The site on peptidyl-tRNA hydrolase from Archaea posed a mixed chemical problem. A binder had to satisfy the backbone groups along an exposed strand edge and cover hydrophobic side chains, while accommodating both acidic and basic residues nearby. The binder here was a nanobody (VHH). All structures and effects on binding described below came from computational prediction, and none was measured in a laboratory.

Target sequence: MNSADDEIKFVVVVRKDLGMGVGKIAGQVGHACSTVVWENPDRVANWFKYGNQKKAILKVQSESELIEIIKKAQAYGIITTIIRDAGKTQIEPNTMTCCGFGPDYSTKLDRLTGHLKLL

Starting nanobody: DVQLVESGGGLVQPGGSLRLSCAASGRTSNIPTMGWFRQAPGKAREFVVAIRRRGVTYDAVSLEGRFTISRDNAKNTVYLQINSLRPEDTAVYYCASTRAYTIGGGLSAELVSYWGQGTLVTVSS

Predicted starting complex, target first:
Amino acid sequence: MNSADDEIKFVVVVRKDLGMGVGKIAGQVGHACSTVVWENPDRVANWFKYGNQKKAILKVQSESELIEIIKKAQAYGIITTIIRDAGKTQIEPNTMTCCGFGPDYSTKLDRLTGHLKLL
Amino acid sequence: DVQLVESGGGLVQPGGSLRLSCAASGRTSNIPTMGWFRQAPGKAREFVVAIRRRGVTYDAVSLEGRFTISRDNAKNTVYLQINSLRPEDTAVYYCASTRAYTIGGGLSAELVSYWGQGTLVTVSS
């Protein structure tokens, strides 16, 4: 599966249906990025070294759509990083806002998220 | 495959304390999150507390800080210290693990990867 030509990227899938403002989205995506690095320093090393920290930010329109992607990612052995909001603003506490997938090879991630549109 | 085995349940008086343990075995090298749920008779299983591999914890808001989780990664074991026990804490306590990191909130039972068998805690005078 691994080849020198397959890119490494980190995919974040955002719940567009929540109507979050751009600053909130940026913060939630930031949580996903910082968490995956903090929790998985050895596994993200190649993303830094060979992948230039490439990111793709995609969207879904429901929690159930995001949960289905999470379950597939777990079956594929892809790192998943679920971000929930504490509920200090207009959305419910513990609302799932986005999820990070990877970092991993783009070919593998595209099987999971390649059908989704960019945010 | 991960197997989770709880211990430490029993009968305690109101105001007492209890410490539960959950040992993980099998493929345990990188368990992102472990935690505890509980289920009182006739009620749904509810989230109690979780801890990530690097020690960050989450607890259910309703528990008022009486539940403290800790994690020994070398032993693949989590501990749940329950203080100031109340009759409403009576439940079967289940250890849980997930392959996902969760930030900003608790775990969903739907996304739990492995469950223990449960250990009964009874609080009565």

Residues were numbered sequentially along each chain, not by an antibody scheme. In the starting design, the backbone of CDR3 residues Tyr101 and Ile103 paired with target strand residues Thr80, Ile82 and Arg84. Further along CDR3, Glu110 and Leu111 met the target helix carrying Lys71, while CDR2 reached Trp38 and Glu39 on another target helix. Each edit was made on the current lead, initially the starting design, and compared with it.

## Trial 1: G105P

G105P in CDR3 was predicted to diminish binding. Gly105 had only grazed target Arg84 and Asn94. Proline packed against target Ala86 and Asn94, but binder Ser108 lost its hydrogen bond to Arg84. The rigid ring may have denied the loop a shape that glycine allowed.

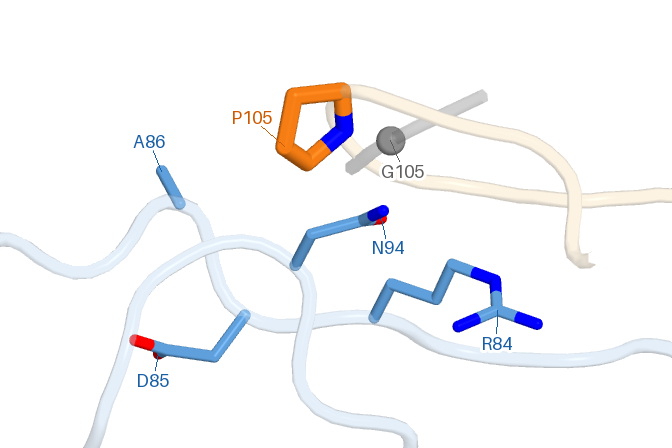
G105P is shown near target Arg84, Asp85, Ala86 and Asn94, with the old side chain gray, the new one orange and target residues blue. Dashes in these pictures mark polar contacts in a single prediction; the text counts only contacts that most of the models share.

## Trial 2: Y101F

Y101F in CDR3 left predicted binding about the same and was not kept. Removing the hydroxyl cost the hydrogen bond to target Asn40. Phenylalanine retained the packing on target Glu39, Asn40, Ile79 and Thr81 and the backbone pairing, suggesting that these mattered more than the hydroxyl.

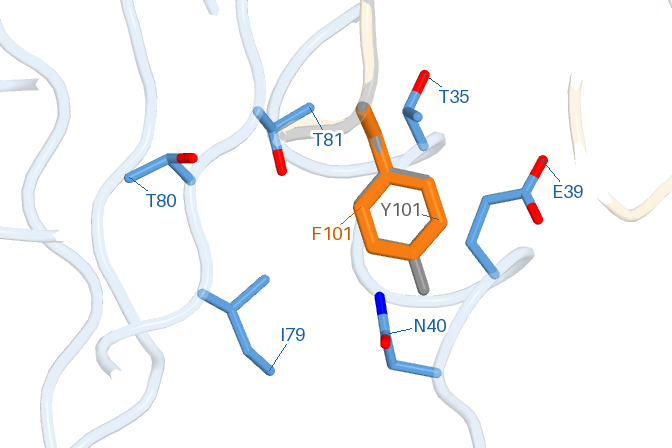
Y101F is shown with target Glu39, Asn40, Ile79, Thr80 and Thr81.

## Trial 3: A100S

A100S in CDR3 gave a predicted gain and became the current lead. Alanine had packed only on target Ile82. Serine kept that contact, added packing on target Thr80, and formed hydrogen bonds to target Gln74 and Thr80. Its small hydroxyl apparently reached polar partners on both helix and strand without crowding them.

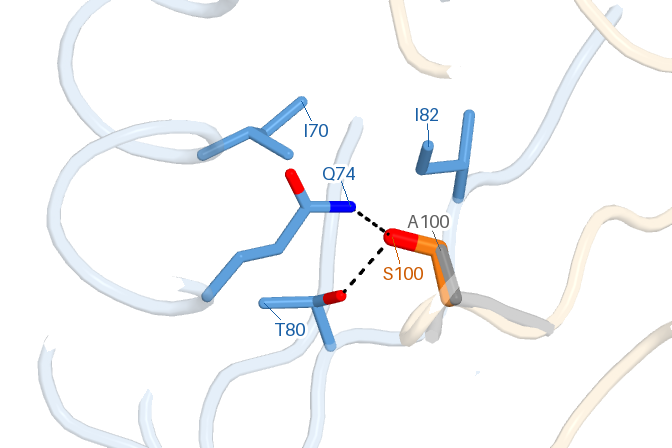
A100S is shown with target Ile70, Gln74, Thr80 and Ile82.

## Trial 4: R52P

R52P in CDR2 made no appreciable difference to the score, so the lead stood. Arg52 had packed on target Glu39 and formed a salt bridge with it, whereas proline scarcely reached it. Binder Arg99 also lost a hydrogen bond to the backbone of target Gln74. The salt bridge seemed to contribute little overall.

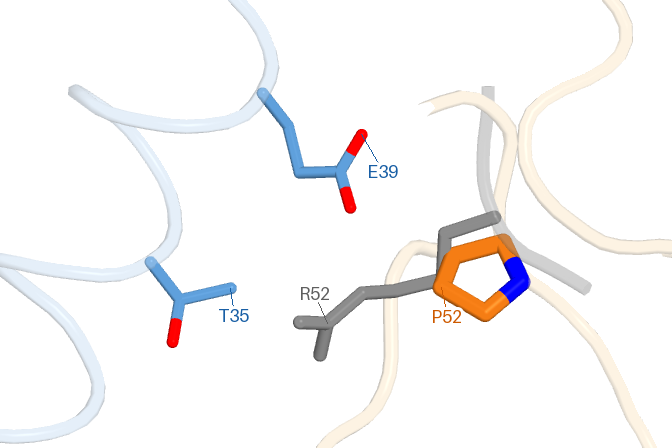
R52P is shown with target Thr35 and Glu39.

## Trial 5: S100W

S100W in CDR3 was inferior by the score and was dropped. Tryptophan packed on target Ile70, Gln74, Thr80 and Ile82, but lacked serine's hydrogen bonds to Gln74 and Thr80. Broader packing apparently could not make up for a close polar fit.

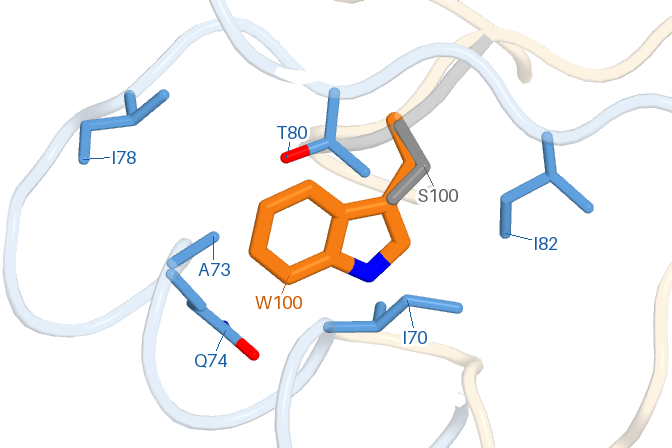
S100W is shown with target Ile70, Gln74, Thr80 and Ile82.

## Trial 6: R52S

R52S in CDR2 was predicted to boost binding and was carried forward. A hydrogen bond to target Glu39 replaced arginine's salt bridge and packing. Serine may have engaged the carboxylate without the cost of ordering and desolvating a long charged chain. Shortening alone seemed insufficient, since proline, which offered no hydrogen bond, had been neutral.

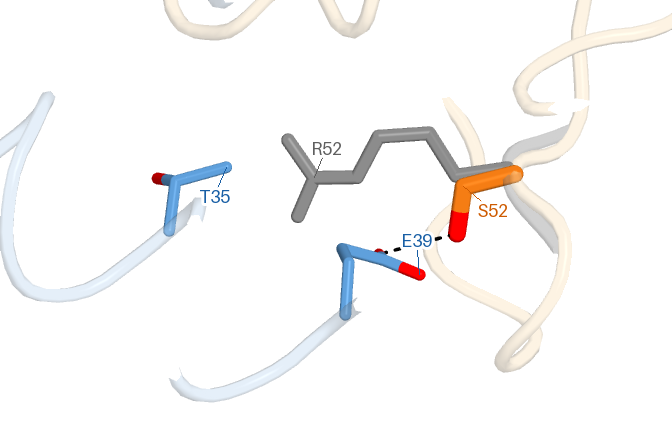
R52S is shown with target Thr35 and Glu39.

## Trial 7: G104D

G104D in CDR3 caused a large predicted loss and was rejected. Gly104 had lightly brushed target Arg84, Asp85, Ala86 and Asn94. Aspartate formed a salt bridge with Arg84 and packed on target Ile82, but hydrogen bonds from binder Arg99 to the target Gln74 backbone and from binder Tyr101 to target Asn40 disappeared. The new charge pair may have pulled the loop out of its preferred position.

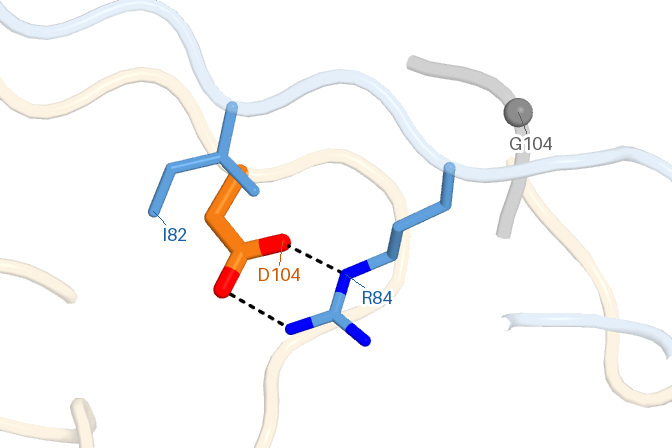
G104D is shown with target Ile82 and Arg84, with the old binder laid onto the new pose.

## Trial 8: G106L

With G106L in CDR3, the nanobody was predicted to bind more weakly, and the lead was unchanged. The Gly106 backbone had hydrogen-bonded to target Arg84 and Asn94, and leucine kept only the bond to Arg84. Binder Ser100 gained packing on target Thr80, but binder Glu110 and Leu111 lost packing on target Lys71 and Ile70, respectively. The hydrophobic side chain seemed to suit this polar patch poorly.

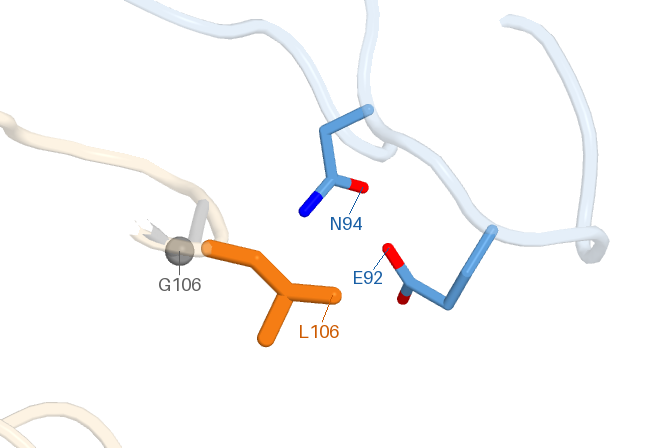
G106L is shown with target Glu92 and Asn94.

## Trial 9: G106E

G106E, at the same CDR3 position, was superior by the score and became the current lead. Glutamate preserved the backbone hydrogen bonds to target Arg84 and Asn94 and added packing on Asn94. Binder Thr102 gained packing on target Ile82, although binder Arg99 lost its bond to the target Gln74 backbone. No salt bridge appeared at position 106, so the benefit plausibly came from adding packing while retaining the backbone bonds.

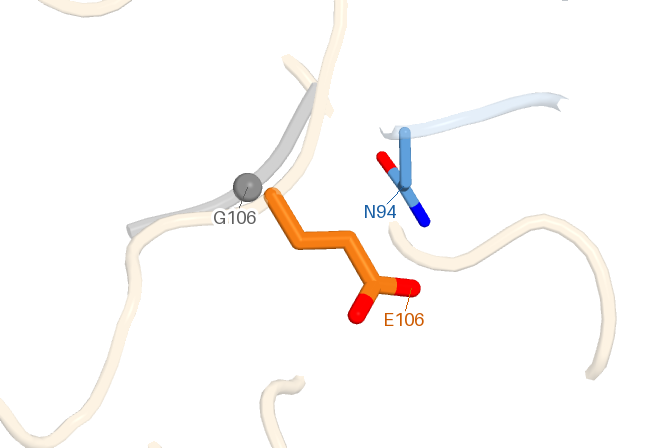
G106E is shown with target Asn94.

## Trial 10: I103R

I103R in CDR3 produced a predicted loss and was discarded. Arginine retained the backbone pairing and the packing on target Thr35 and Ile83, and also reached target His31. Binder Arg54 gained contact with target Pro41, but binder Thr102 no longer packed on target Ile82 or Arg84. A long cation probably suited this partly hydrophobic spot less well than compact isoleucine.

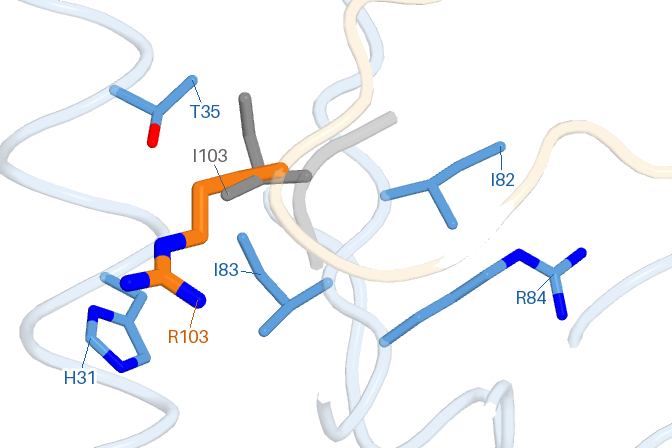
I103R is shown with target His31, Thr35, Ile82, Ile83 and Arg84.

## Trial 11: G104F

G104F in CDR3 was essentially level with the lead by the score and was not adopted. Phenylalanine exchanged glycine's faint contacts around target Arg84 for packing on target His31. The position therefore had room for a large group, suggesting that aspartate had suffered from its charge or the interactions it formed, rather than its size.

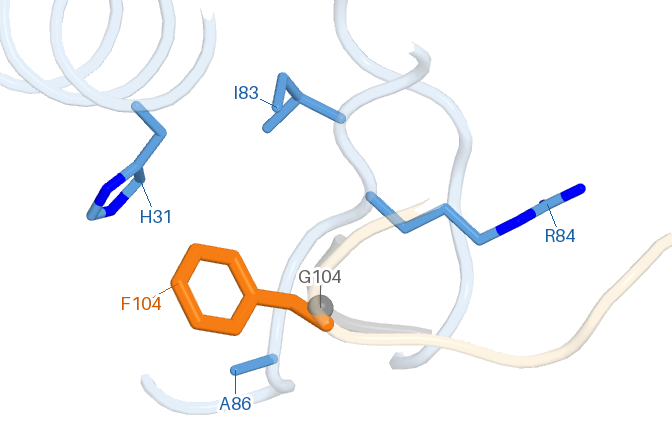
G104F is shown with target His31, Ile83, Arg84 and Ala86.

## Trial 12: R99L

R99L in CDR3 had little effect on predicted binding, and arginine was retained. Leucine packed on target Gln74 as arginine had, and binder Arg54 gained packing on target Pro41. The positive charge appeared dispensable for this contact.

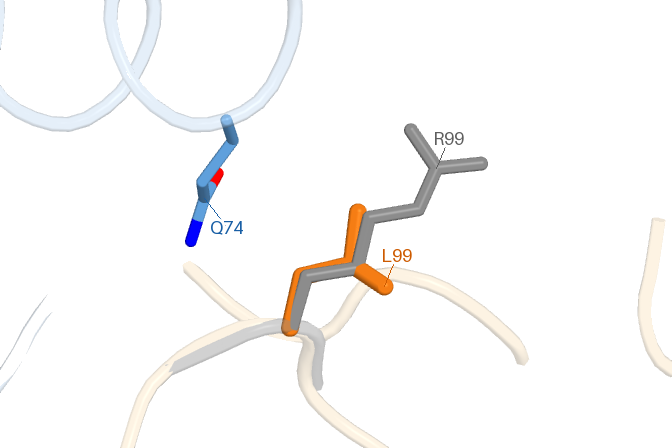
R99L is shown with target Gln74.

## Trial 13: V112M

V112M in CDR3 was predicted to diminish binding and was set aside. Neither valine nor methionine made steady contact with the target. Binder Arg99 regained its hydrogen bond to the target Gln74 backbone, while binder Thr102 lost packing on target Ile82. The contacts gave no clear explanation, though an indirect effect on loop shape was possible.

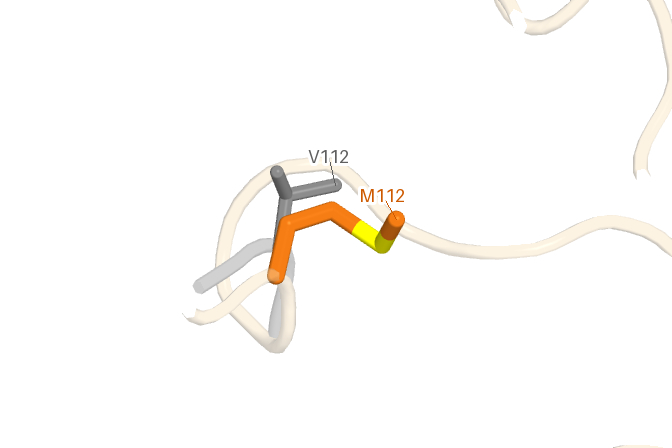
V112M is shown with no target residue close enough to be drawn.

## Trial 14: G105N

G105N in CDR3 was far inferior by the score and was rejected. Where glycine had made only glancing contacts, the asparagine backbone hydrogen-bonded to target Asn94. Binder Arg54 gained packing on target Pro41, and binder Thr102 lost packing on target Arg84. These changes hardly explained so large a drop. Together with the proline result, it suggested that the loop relied on glycine's backbone freedom here.

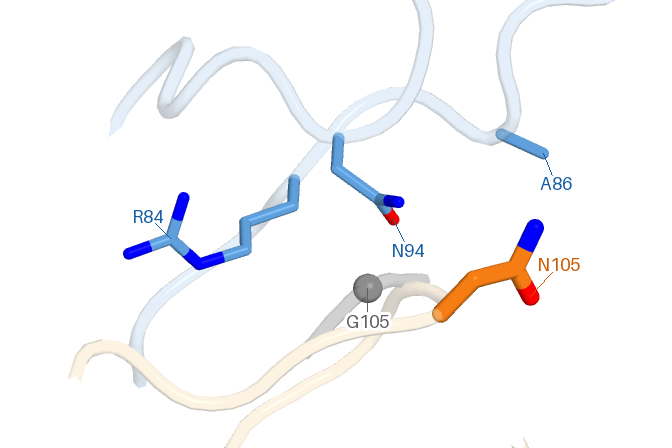
G105N is shown with target Arg84, Ala86 and Asn94.

## Trial 15: R53K

Predicted binding was about unchanged by R53K in CDR2, so the lead stood. Arg53 had just skimmed target Glu39 and Asn40, while lysine formed a hydrogen bond to the Glu39 backbone. Such a peripheral bond may have been worth little more than the bond to water it replaced.

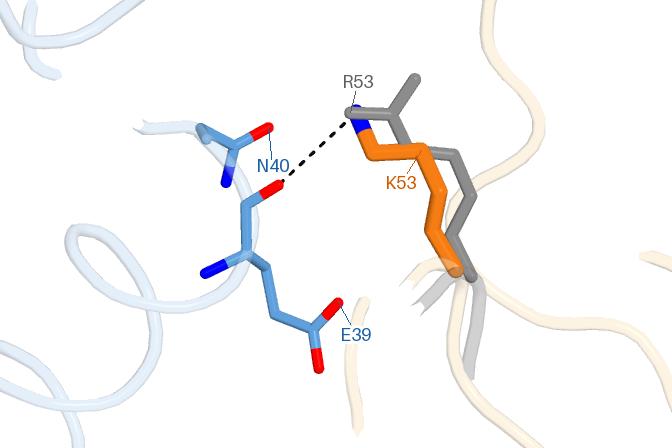
R53K is shown with target Glu39 and Asn40.

## Trial 16: E106V

The CDR3 variant E106V was predicted to bind more weakly, and glutamate stayed. Valine packed on target Arg84 but gave up the backbone hydrogen bonds to target Arg84 and Asn94, along with the packing on Asn94. As with leucine, a branched hydrophobic side chain seemed to disturb the backbone placement shared by glycine and glutamate.

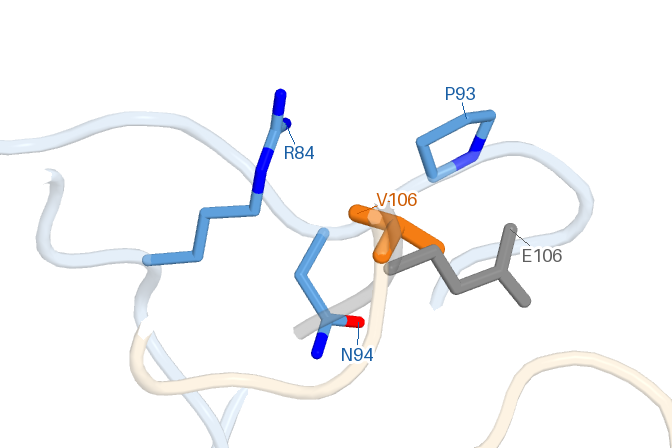
E106V is shown with target Arg84, Pro93 and Asn94.

## Trial 17: S100R

S100R in CDR3 led to a large predicted loss and was not kept. Arginine still hydrogen-bonded to target Gln74 and packed on target Thr80, and it reached target Ile70. However, the hydrogen bond to Thr80 and the packing on target Ile82 were gone. Like tryptophan, it was probably too large, and a charge beside hydrophobic Ile70 may have added to the penalty.

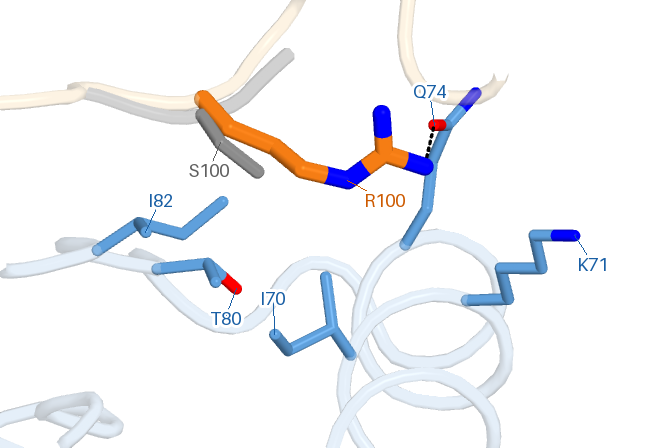
S100R is shown with target Ile70, Lys71, Gln74, Thr80 and Ile82.

## The resulting design

The best design carried R52S+A100S+G106E. It was far superior to the start by the score, and its interface was predicted with confidence.

Final nanobody: DVQLVESGGGLVQPGGSLRLSCAASGRTSNIPTMGWFRQAPGKAREFVVAISRRGVTYDAVSLEGRFTISRDNAKNTVYLQINSLRPEDTAVYYCASTRSYTIGGELSAELVSYWGQGTLVTVSS

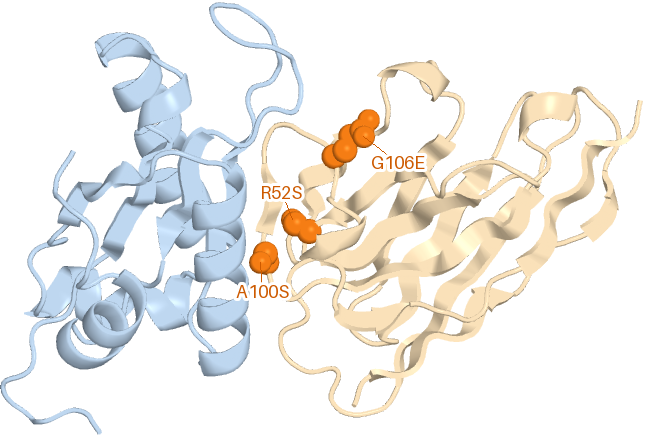
The final complex is shown with the target pale blue, the binder pale orange and the side chains that differ from the start as orange spheres.

## What the target wants from a binder

The predictions favored an interface built on backbone pairing between binder positions 101 and 103 and target Thr80, Ile82 and Arg84, with binder Thr102 packing on the same strand. An aromatic ring served at 101, with or without its hydroxyl, and hydrophobic isoleucine was preferred to arginine at 103. On the flanks, binder Arg54 held target Trp38 and Glu39, and binder Glu110 and Leu111 met target Lys71, although these binder residues were never varied.

Small hydroxyl side chains were favored at binder position 100, facing target Gln74 and Thr80, and at 52, facing target Glu39. Glutamate was best at 106, where it packed on target Asn94 and preserved the backbone bonds. Binder positions 53 and 99 tolerated the replacements tried, and 104 accepted glycine or phenylalanine.

The predictions argued against bulk at binder position 100, aspartate at 104, branched hydrophobic residues at 106, and replacing Gly105 or Val112 with the residues tested. A new salt bridge or wider packing did not by itself improve predicted binding. The favored edits added hydrogen bonds or packing that fitted locally and left the strand pairing intact.